Editing a nanobody against an HxlR family regulator

A tryptophan, set in a helix directly beside a tyrosine, was the most distinctive residue of this site on an HxlR family transcriptional regulator from Campylobacterales. The binder was a nanobody. All structures and binding changes were computed, and none was measured in the lab.

Target sequence: MIKFNNKEYSSSSEIFFDIFNDRLKLMIIWYLKNSTLRFKELFEYLQPITKKTLTIKLKELEQLNLIHRKAFADVPPKVEYSLTEYGNNLKPVIDEILIWSQTYAKTFGETISEDLK

Starting nanobody: QVQLQESGGGLVQPGGSLRLSCAASGTIFSFFLMGWYRQAPGKERELVASIPIAGRPIYAESVEGRFTISRDNVKNTLYLQMNSLKPEDTAMYYCRDFFFDSWGQGTQVTVSS

Predicted starting complex, target first:
Amino acid sequence: MIKFNNKEYSSSSEIFFDIFNDRLKLMIIWYLKNSTLRFKELFEYLQPITKKTLTIKLKELEQLNLIHRKAFADVPPKVEYSLTEYGNNLKPVIDEILIWSQTYAKTFGETISEDLK
Amino acid sequence: QVQLQESGGGLVQPGGSLRLSCAASGTIFSFFLMGWYRQAPGKERELVASIPIAGRPIYAESVEGRFTISRDNVKNTLYLQMNSLKPEDTAMYYCRDFFFDSWGQGTQVTVSS
Repeated sequence: MIKFNNKEYSSSSEIFFDIFNDRLKLMIIWYLKNSTLRFKELFEYLQPITKKTLTIKLKELEQLNLIHRKAFADVPPKVEYSLTEYGNNLKPVIDEILIWSQTYAKTFGETISEDLK
Repeated sequence: QVQLQESGGGLVQPGGSLRLSCAASGTIFSFFLMGWYRQAPGKERELVASIPIAGRPIYAESVEGRFTISRDNVKNTLYLQMNSLKPEDTAMYYCRDFFFDSWGQGTQVTVSS
């Protein structure tokens, strides 16, 4: 039994599925993998999404200590997001998801390959 | 992981057009987020345009309305259509795959009369 964030889990792997119960938070991590991005950039990259939904997901990730939020006193105000050390620890995980998915789709997906055309 | 090769640069007069291409090769392709950067002599490399796999592209303010980023996912090729070129667009242009943090070698664009 593991207690985390006022919840109890039978195993630590359940924490991952609870955090990433939809793809939006993981996609935000993907976009921040090698970039510091502004709210506006994430909003455009994640369309169709509302600003309300993006704000909620970013706050959740910040509270989980997976991203940093930095506000600048500009006019208009600028807000930037980047991965924390713990957010960066997800980079190898998202790399393996891509590798597995691409290999799997090549094997079992119906493909019209450029090599066959 | 991914290798990128730019082409389509050259010498063009102000007001002219060029279309840059970036061919991607390798064993694993993300295309999650791709972009074009440029670097003029003595200046820092800057983002010109970026395109996510499913969302909306972003443009630097200096090129918005003149440049169009696009991709062909069948050919694994990224494009930059550059219209109404100005002397300040003169730079080496680089293609980037953000997921792998991979860069091409660049293609020179020179806008002069």

Residues are numbered sequentially along each chain, not by an antibody scheme. Each mutant was made from the best design so far, called the parent sequence, and compared with it.

The first edit was Arg56 to Asn, in the binder's CDR2 loop. The arginine lay against the target's Glu44 and Gln47, and held Glu44 by a salt bridge and a backbone hydrogen bond. The edit left predicted affinity about as it was, and was not kept. Asparagine preserved the packing and backbone bond and replaced the salt bridge with a hydrogen bond, so the positive charge seemed dispensable.

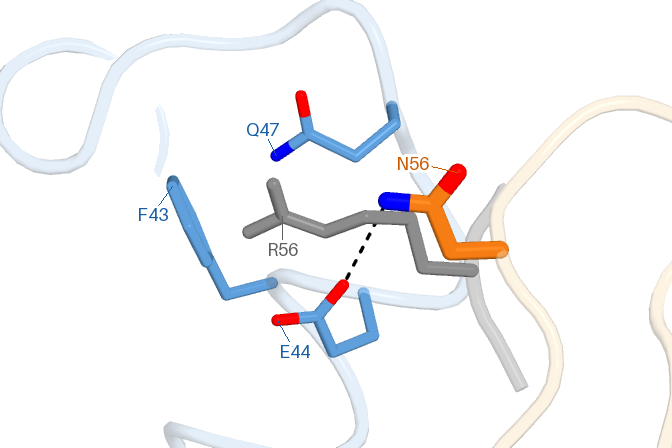
Arg56 to Asn near the target's Glu44 and Gln47, with the old side chain gray, the new one orange and target residues blue. Here and below, any dashes link polar atoms that lie close in one sampled model; the text follows the consensus of the predictions, so the two can differ.

The next mutant combined Leu33 to His in CDR1 with Phe98 to Leu in CDR3. Leu33 rested on the target's Tyr31 and Tyr45, while the backbone of Phe98 hydrogen-bonded to its Asn34. After these edits, predicted affinity was far lower. The binder could not be placed reliably. A polar histidine may have suited the tyrosine rings poorly, but either edit could have been responsible.

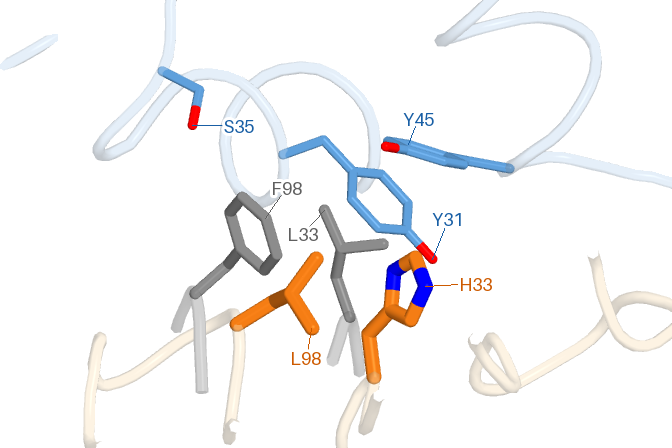
Leu33 to His and Phe98 to Leu, with the target's Tyr31, Ser35 and Tyr45.

Phe29 to Tyr in CDR1 came with Pro52 to Tyr in CDR2. Phe29 made a backbone hydrogen bond to the target's Gln102, and Pro52 sat against its Tyr31 and Tyr45. This mutant was expected to bind far less avidly than the parent sequence. No dependable pose emerged. Replacing the compact proline may have crowded the target's tyrosines, though the two edits were not separated.

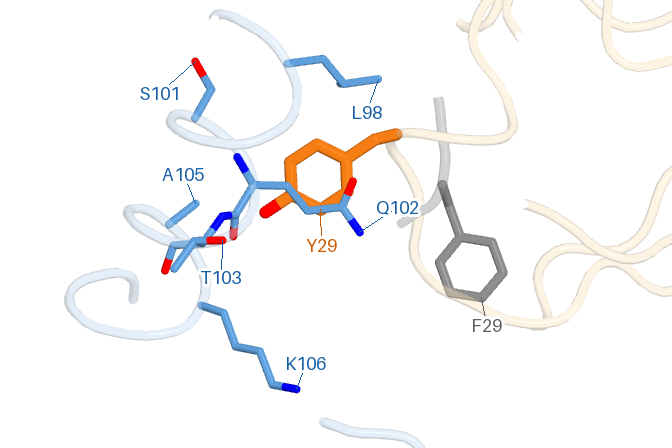
Phe29 to Tyr, laid onto the earlier design's pose, near the target's Leu98, Gln102 and Lys106.

Ser50 to Tyr changed a CDR2 residue that both touched and hydrogen-bonded to the target's Tyr45. Relative to the parent sequence, modelled binding deteriorated sharply. The binding position became uncertain, probably because a large ring could not fit where a small hydroxyl had reached Tyr45.

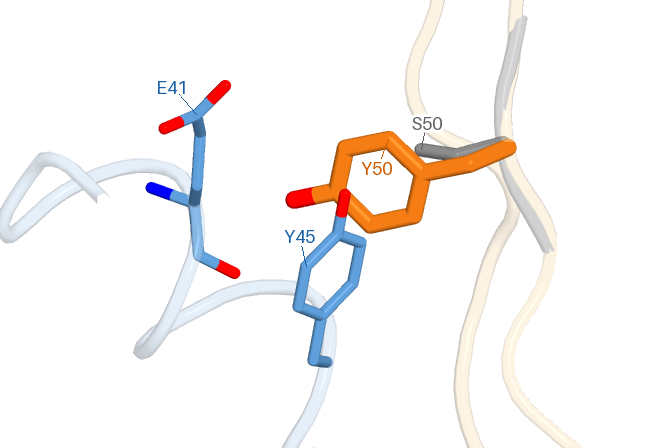
Ser50 to Tyr, laid onto the earlier design's pose, with the target's Glu41 and Tyr45.

Leu33 to His was then paired with Pro52 to Leu. Both original residues leaned on the target's Tyr31 and Tyr45. Computed affinity following these edits decreased greatly. There was no trustworthy pose to inspect, but altering both partners of the tyrosines at once plausibly spoiled their fit.

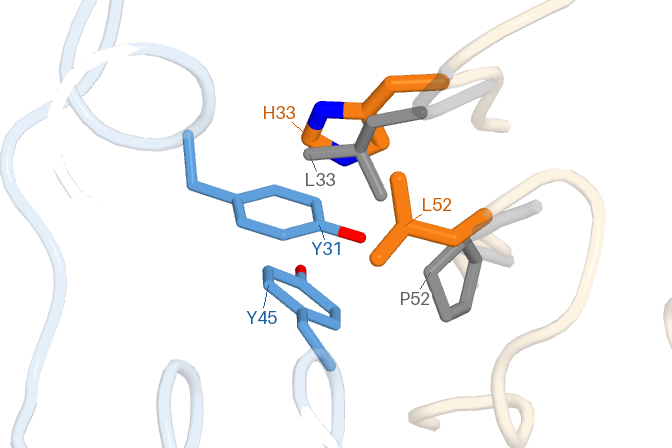
Leu33 to His and Pro52 to Leu, laid onto the earlier design's pose, with the target's Tyr31 and Tyr45.

Arg96 to Val, in CDR3, replaced a side chain that hydrogen-bonded to the backbone of the target's Asn34. The edit was notable because it severely impaired predicted binding. The complex had no convincing arrangement. Valine is short and has no side-chain hydrogen bond donor, so it presumably lost the hold on this target loop.

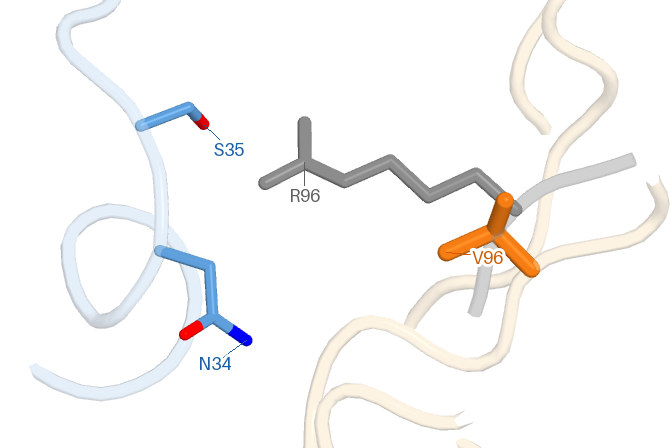
Arg96 to Val, with the target's Asn34 and Ser35.

Phe99 to Asp also lay in CDR3. The phenylalanine nestled among the target's Trp30, Lys33, Ile94, Asp95 and Leu98, with backbone hydrogen bonds to Lys33 and Asn34. The edit weakened predicted affinity. No reliable pose was found. Aspartate probably filled this largely nonpolar pocket poorly and brought a negative charge close to Asp95.

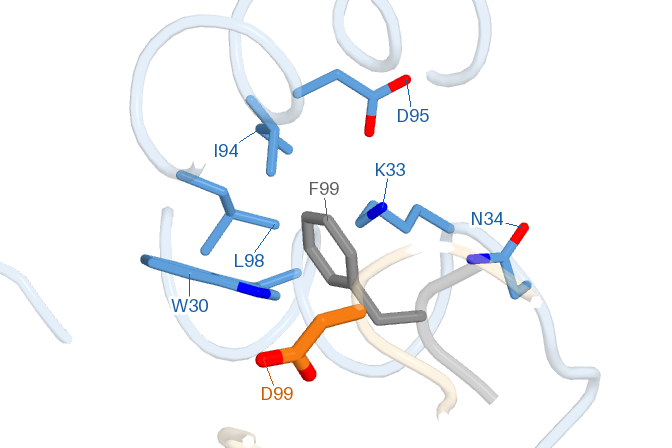
Phe99 to Asp among the target's Trp30, Lys33, Asp95 and Leu98.

Ala54 to Asn and Pro57 to Thr were made together in CDR2. Ala54 only grazed the target's Gln47, and Pro57 had no consistent contact. After these edits, predicted affinity was higher, and both entered the parent sequence. Asn54 brushed the target's Gln47 and Lys117, while Thr57 still made no lasting contact. These contacts did not explain the gain, and neither edit could be credited alone.

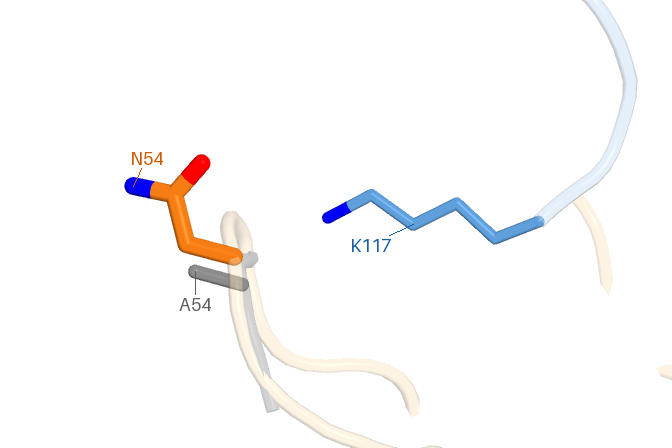
Ala54 to Asn, with the target's Lys117.

Gly55 to Ser altered the neighboring CDR2 position, which skimmed the target's Glu44, Tyr45 and Gln47. The mutant was expected to bind less avidly than the parent sequence. Ser55 hydrogen-bonded to the target's Glu114, and the binder's Asn54 to the backbone of Glu44, Tyr45 and Gln47. However, the binder's Ser50 lost its packing on Tyr45, and Arg56 its backbone bond to Glu44. Adding a side chain seemed to have shifted the loop at a net cost.

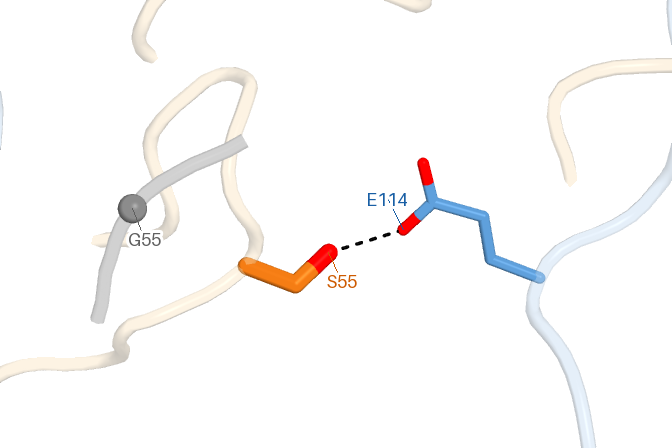
Gly55 to Ser, with the old binder laid onto the new pose, beside the target's Glu114.

Phe99 to His returned to the ring that sat in the target's pocket between Trp30 and Leu98. Relative to the parent sequence, modelled binding improved, and the edit was carried forward. Histidine kept the backbone bonds and most of the packing, and added hydrogen bonds to the target's Trp30 and Asp95. The binder's Thr27 and Ile28 also gained contact with the target's Gln102. A polar ring likely filled the pocket while satisfying groups that phenylalanine could not.

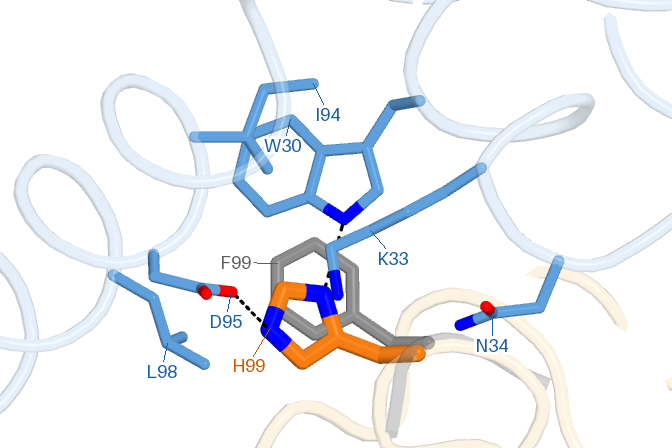
Phe99 to His among the target's Trp30, Lys33, Asp95 and Leu98.

Ile53 to Asp changed a CDR2 residue in only faint contact with the target's Tyr31 and Glu114. Computed affinity following this edit increased, and Asp53 joined the parent sequence. The aspartate merely brushed Glu114, and the recent contacts of Thr27 and Ile28 with Gln102 disappeared. The contacts offered no explanation, though a polar residue may have suited a position with so little to pack against.

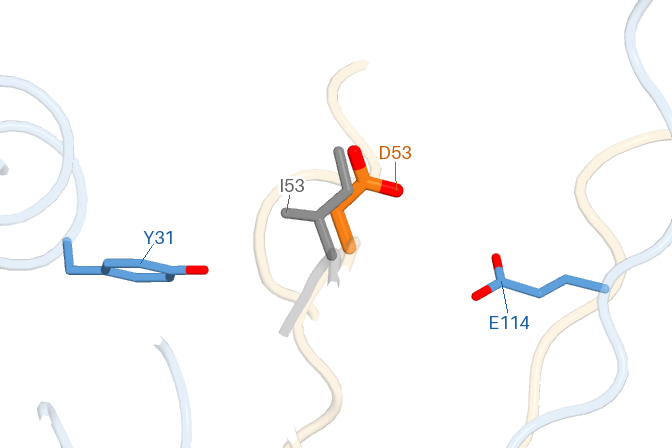
Ile53 to Asp, with the target's Tyr31 and Glu114.

Gly55 to Leu revisited the glycine that lightly touched the target's Glu44, Tyr45 and Gln47. The edit was notable because it greatly impaired predicted binding. The binder had no well-defined pose. As with serine, the loop may have lacked room for a side chain, or needed a backbone shape that glycine adopts most easily.

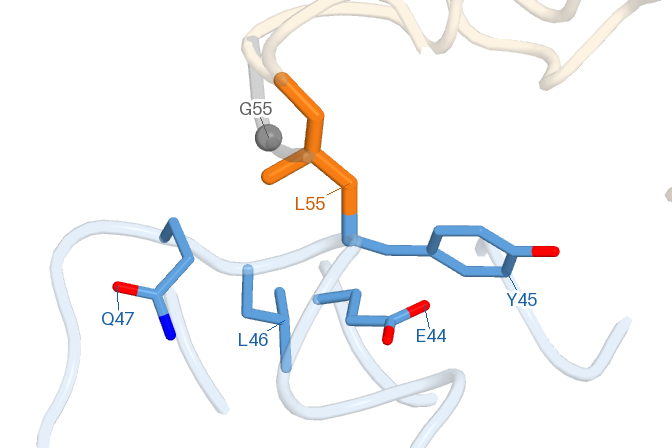
Gly55 to Leu, with the target's Glu44, Tyr45, Leu46 and Gln47.

His99 to Lys replaced the CDR3 ring that lay on the target's Trp30, Lys33, Asp95 and Leu98 and hydrogen-bonded to Trp30 and Asp95. The edit weakened predicted affinity drastically. No credible pose remained. Lysine might have paired with Asp95, but this result and the earlier aspartate suggested that the pocket preferred a flat ring to a charged side chain of either sign.

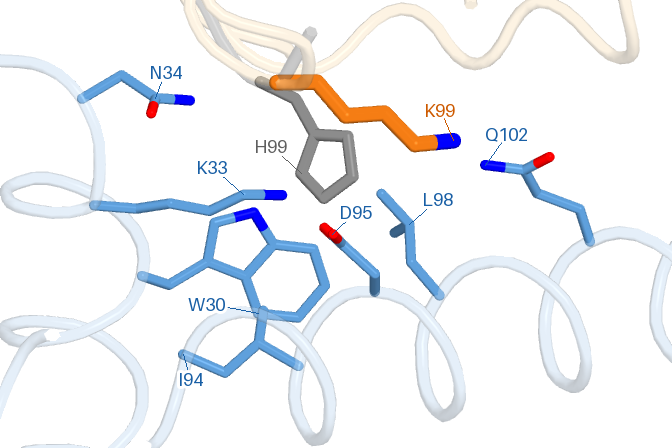
His99 to Lys among the target's Trp30, Lys33, Asp95 and Leu98.

Leu33 to His was next combined with Phe98 to His. The leucine lay on the target's Tyr31 and Tyr45, and the phenylalanine's backbone bonded to its Asn34. After these edits, predicted affinity was much lower, and the pose was unresolved. Every mutant carrying His33 had fared badly, which cast suspicion on it, although it was never tested alone.

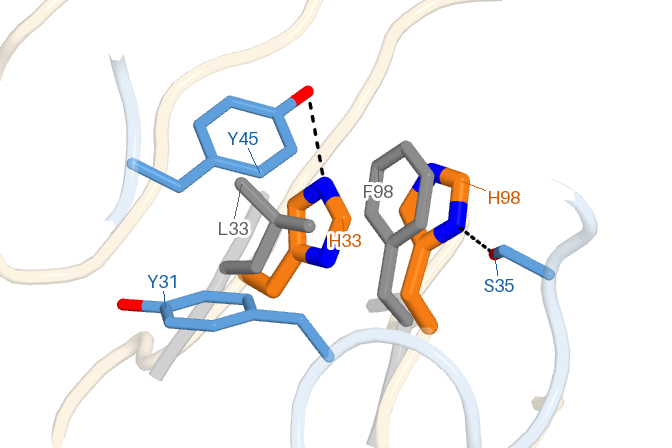
Leu33 to His and Phe98 to His, with the target's Tyr31, Ser35 and Tyr45.

Ser30 to Phe changed a CDR1 residue that by then scarcely reached the target's Leu98 and Gln102. The mutant was expected to bind less avidly than the parent sequence. The new ring did pack against both residues, so the contacts did not account for the loss. Its bulk may have strained the loop.

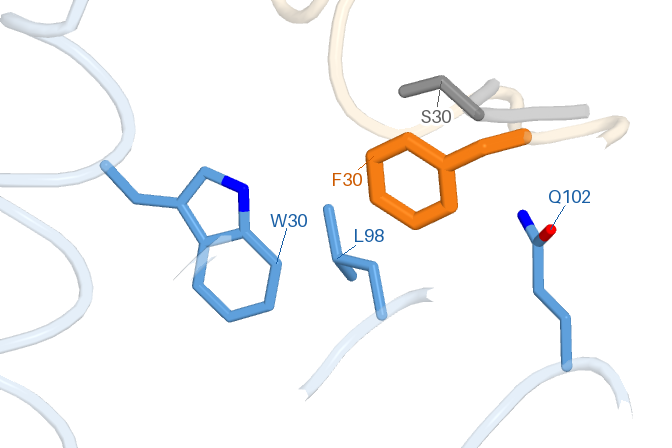
Ser30 to Phe, with the target's Trp30, Leu98 and Gln102.

Gly55 to Arg again replaced the glycine beside the target's Glu44, Tyr45 and Gln47. Relative to the parent sequence, modelled binding deteriorated steeply. Arg55 formed a salt bridge with the target's Glu114, and Asn54 made the backbone contacts seen with Ser55. Meanwhile the binder's Phe32, Ser50 and Pro52 lost their packing on the target's Met27, Tyr45 and Tyr31, respectively. The new polar contacts apparently could not repay that loss.

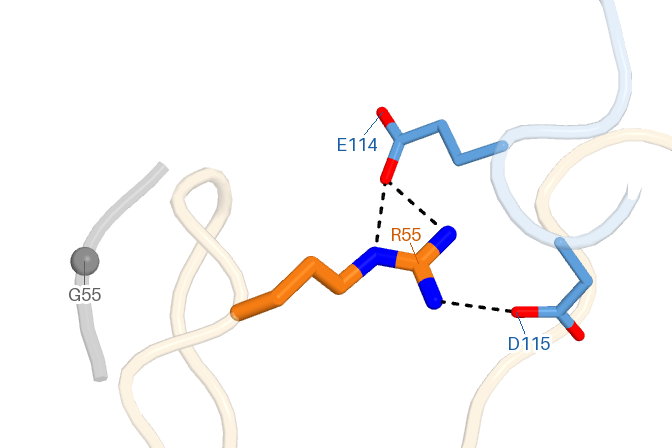
Gly55 to Arg, with the old binder laid onto the new pose, beside the target's Glu114 and Asp115.

The best design carried Ile53 to Asp, Ala54 to Asn, Pro57 to Thr and Phe99 to His. It was predicted to bind far better than the starting nanobody, with moderate confidence in the modelled interface.

Final nanobody: QVQLQESGGGLVQPGGSLRLSCAASGTIFSFFLMGWYRQAPGKERELVASIPDNGRTIYAESVEGRFTISRDNVKNTLYLQMNSLKPEDTAMYYCRDFHFDSWGQGTQVTVSS

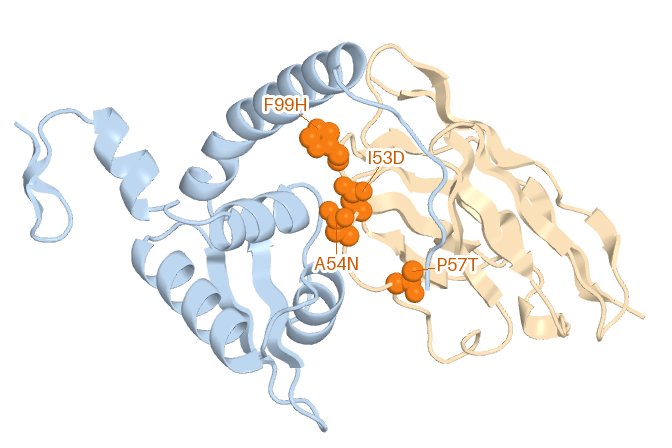
The whole final complex, with the target pale blue, the binder pale orange and side chains that differ from the start as orange spheres.

For this target, the predictions favored a ring at binder position 99, best of all a histidine able to hydrogen-bond to the target's Trp30 and Asp95. They favored keeping Arg96 to reach the target's Asn34 backbone, and a small Ser50 against its Tyr45. The binder's Phe32, Leu33, Pro52 and Ile58 supplied nonpolar cover across the target's Tyr31 and Tyr45, although none was edited alone. Binder residues 71 to 74, in the framework, also met the target's tail in the final model, but went untested.

Elsewhere in CDR2, the predictions favored glycine at 55, aspartate at 53 and the pairing of Asn54 with Thr57, while 56 accepted arginine or asparagine. They disfavored bulk at 30 and 50, charged side chains at 99, every replacement tried at 55, and new polar contacts gained at the expense of packing on the target's tyrosines.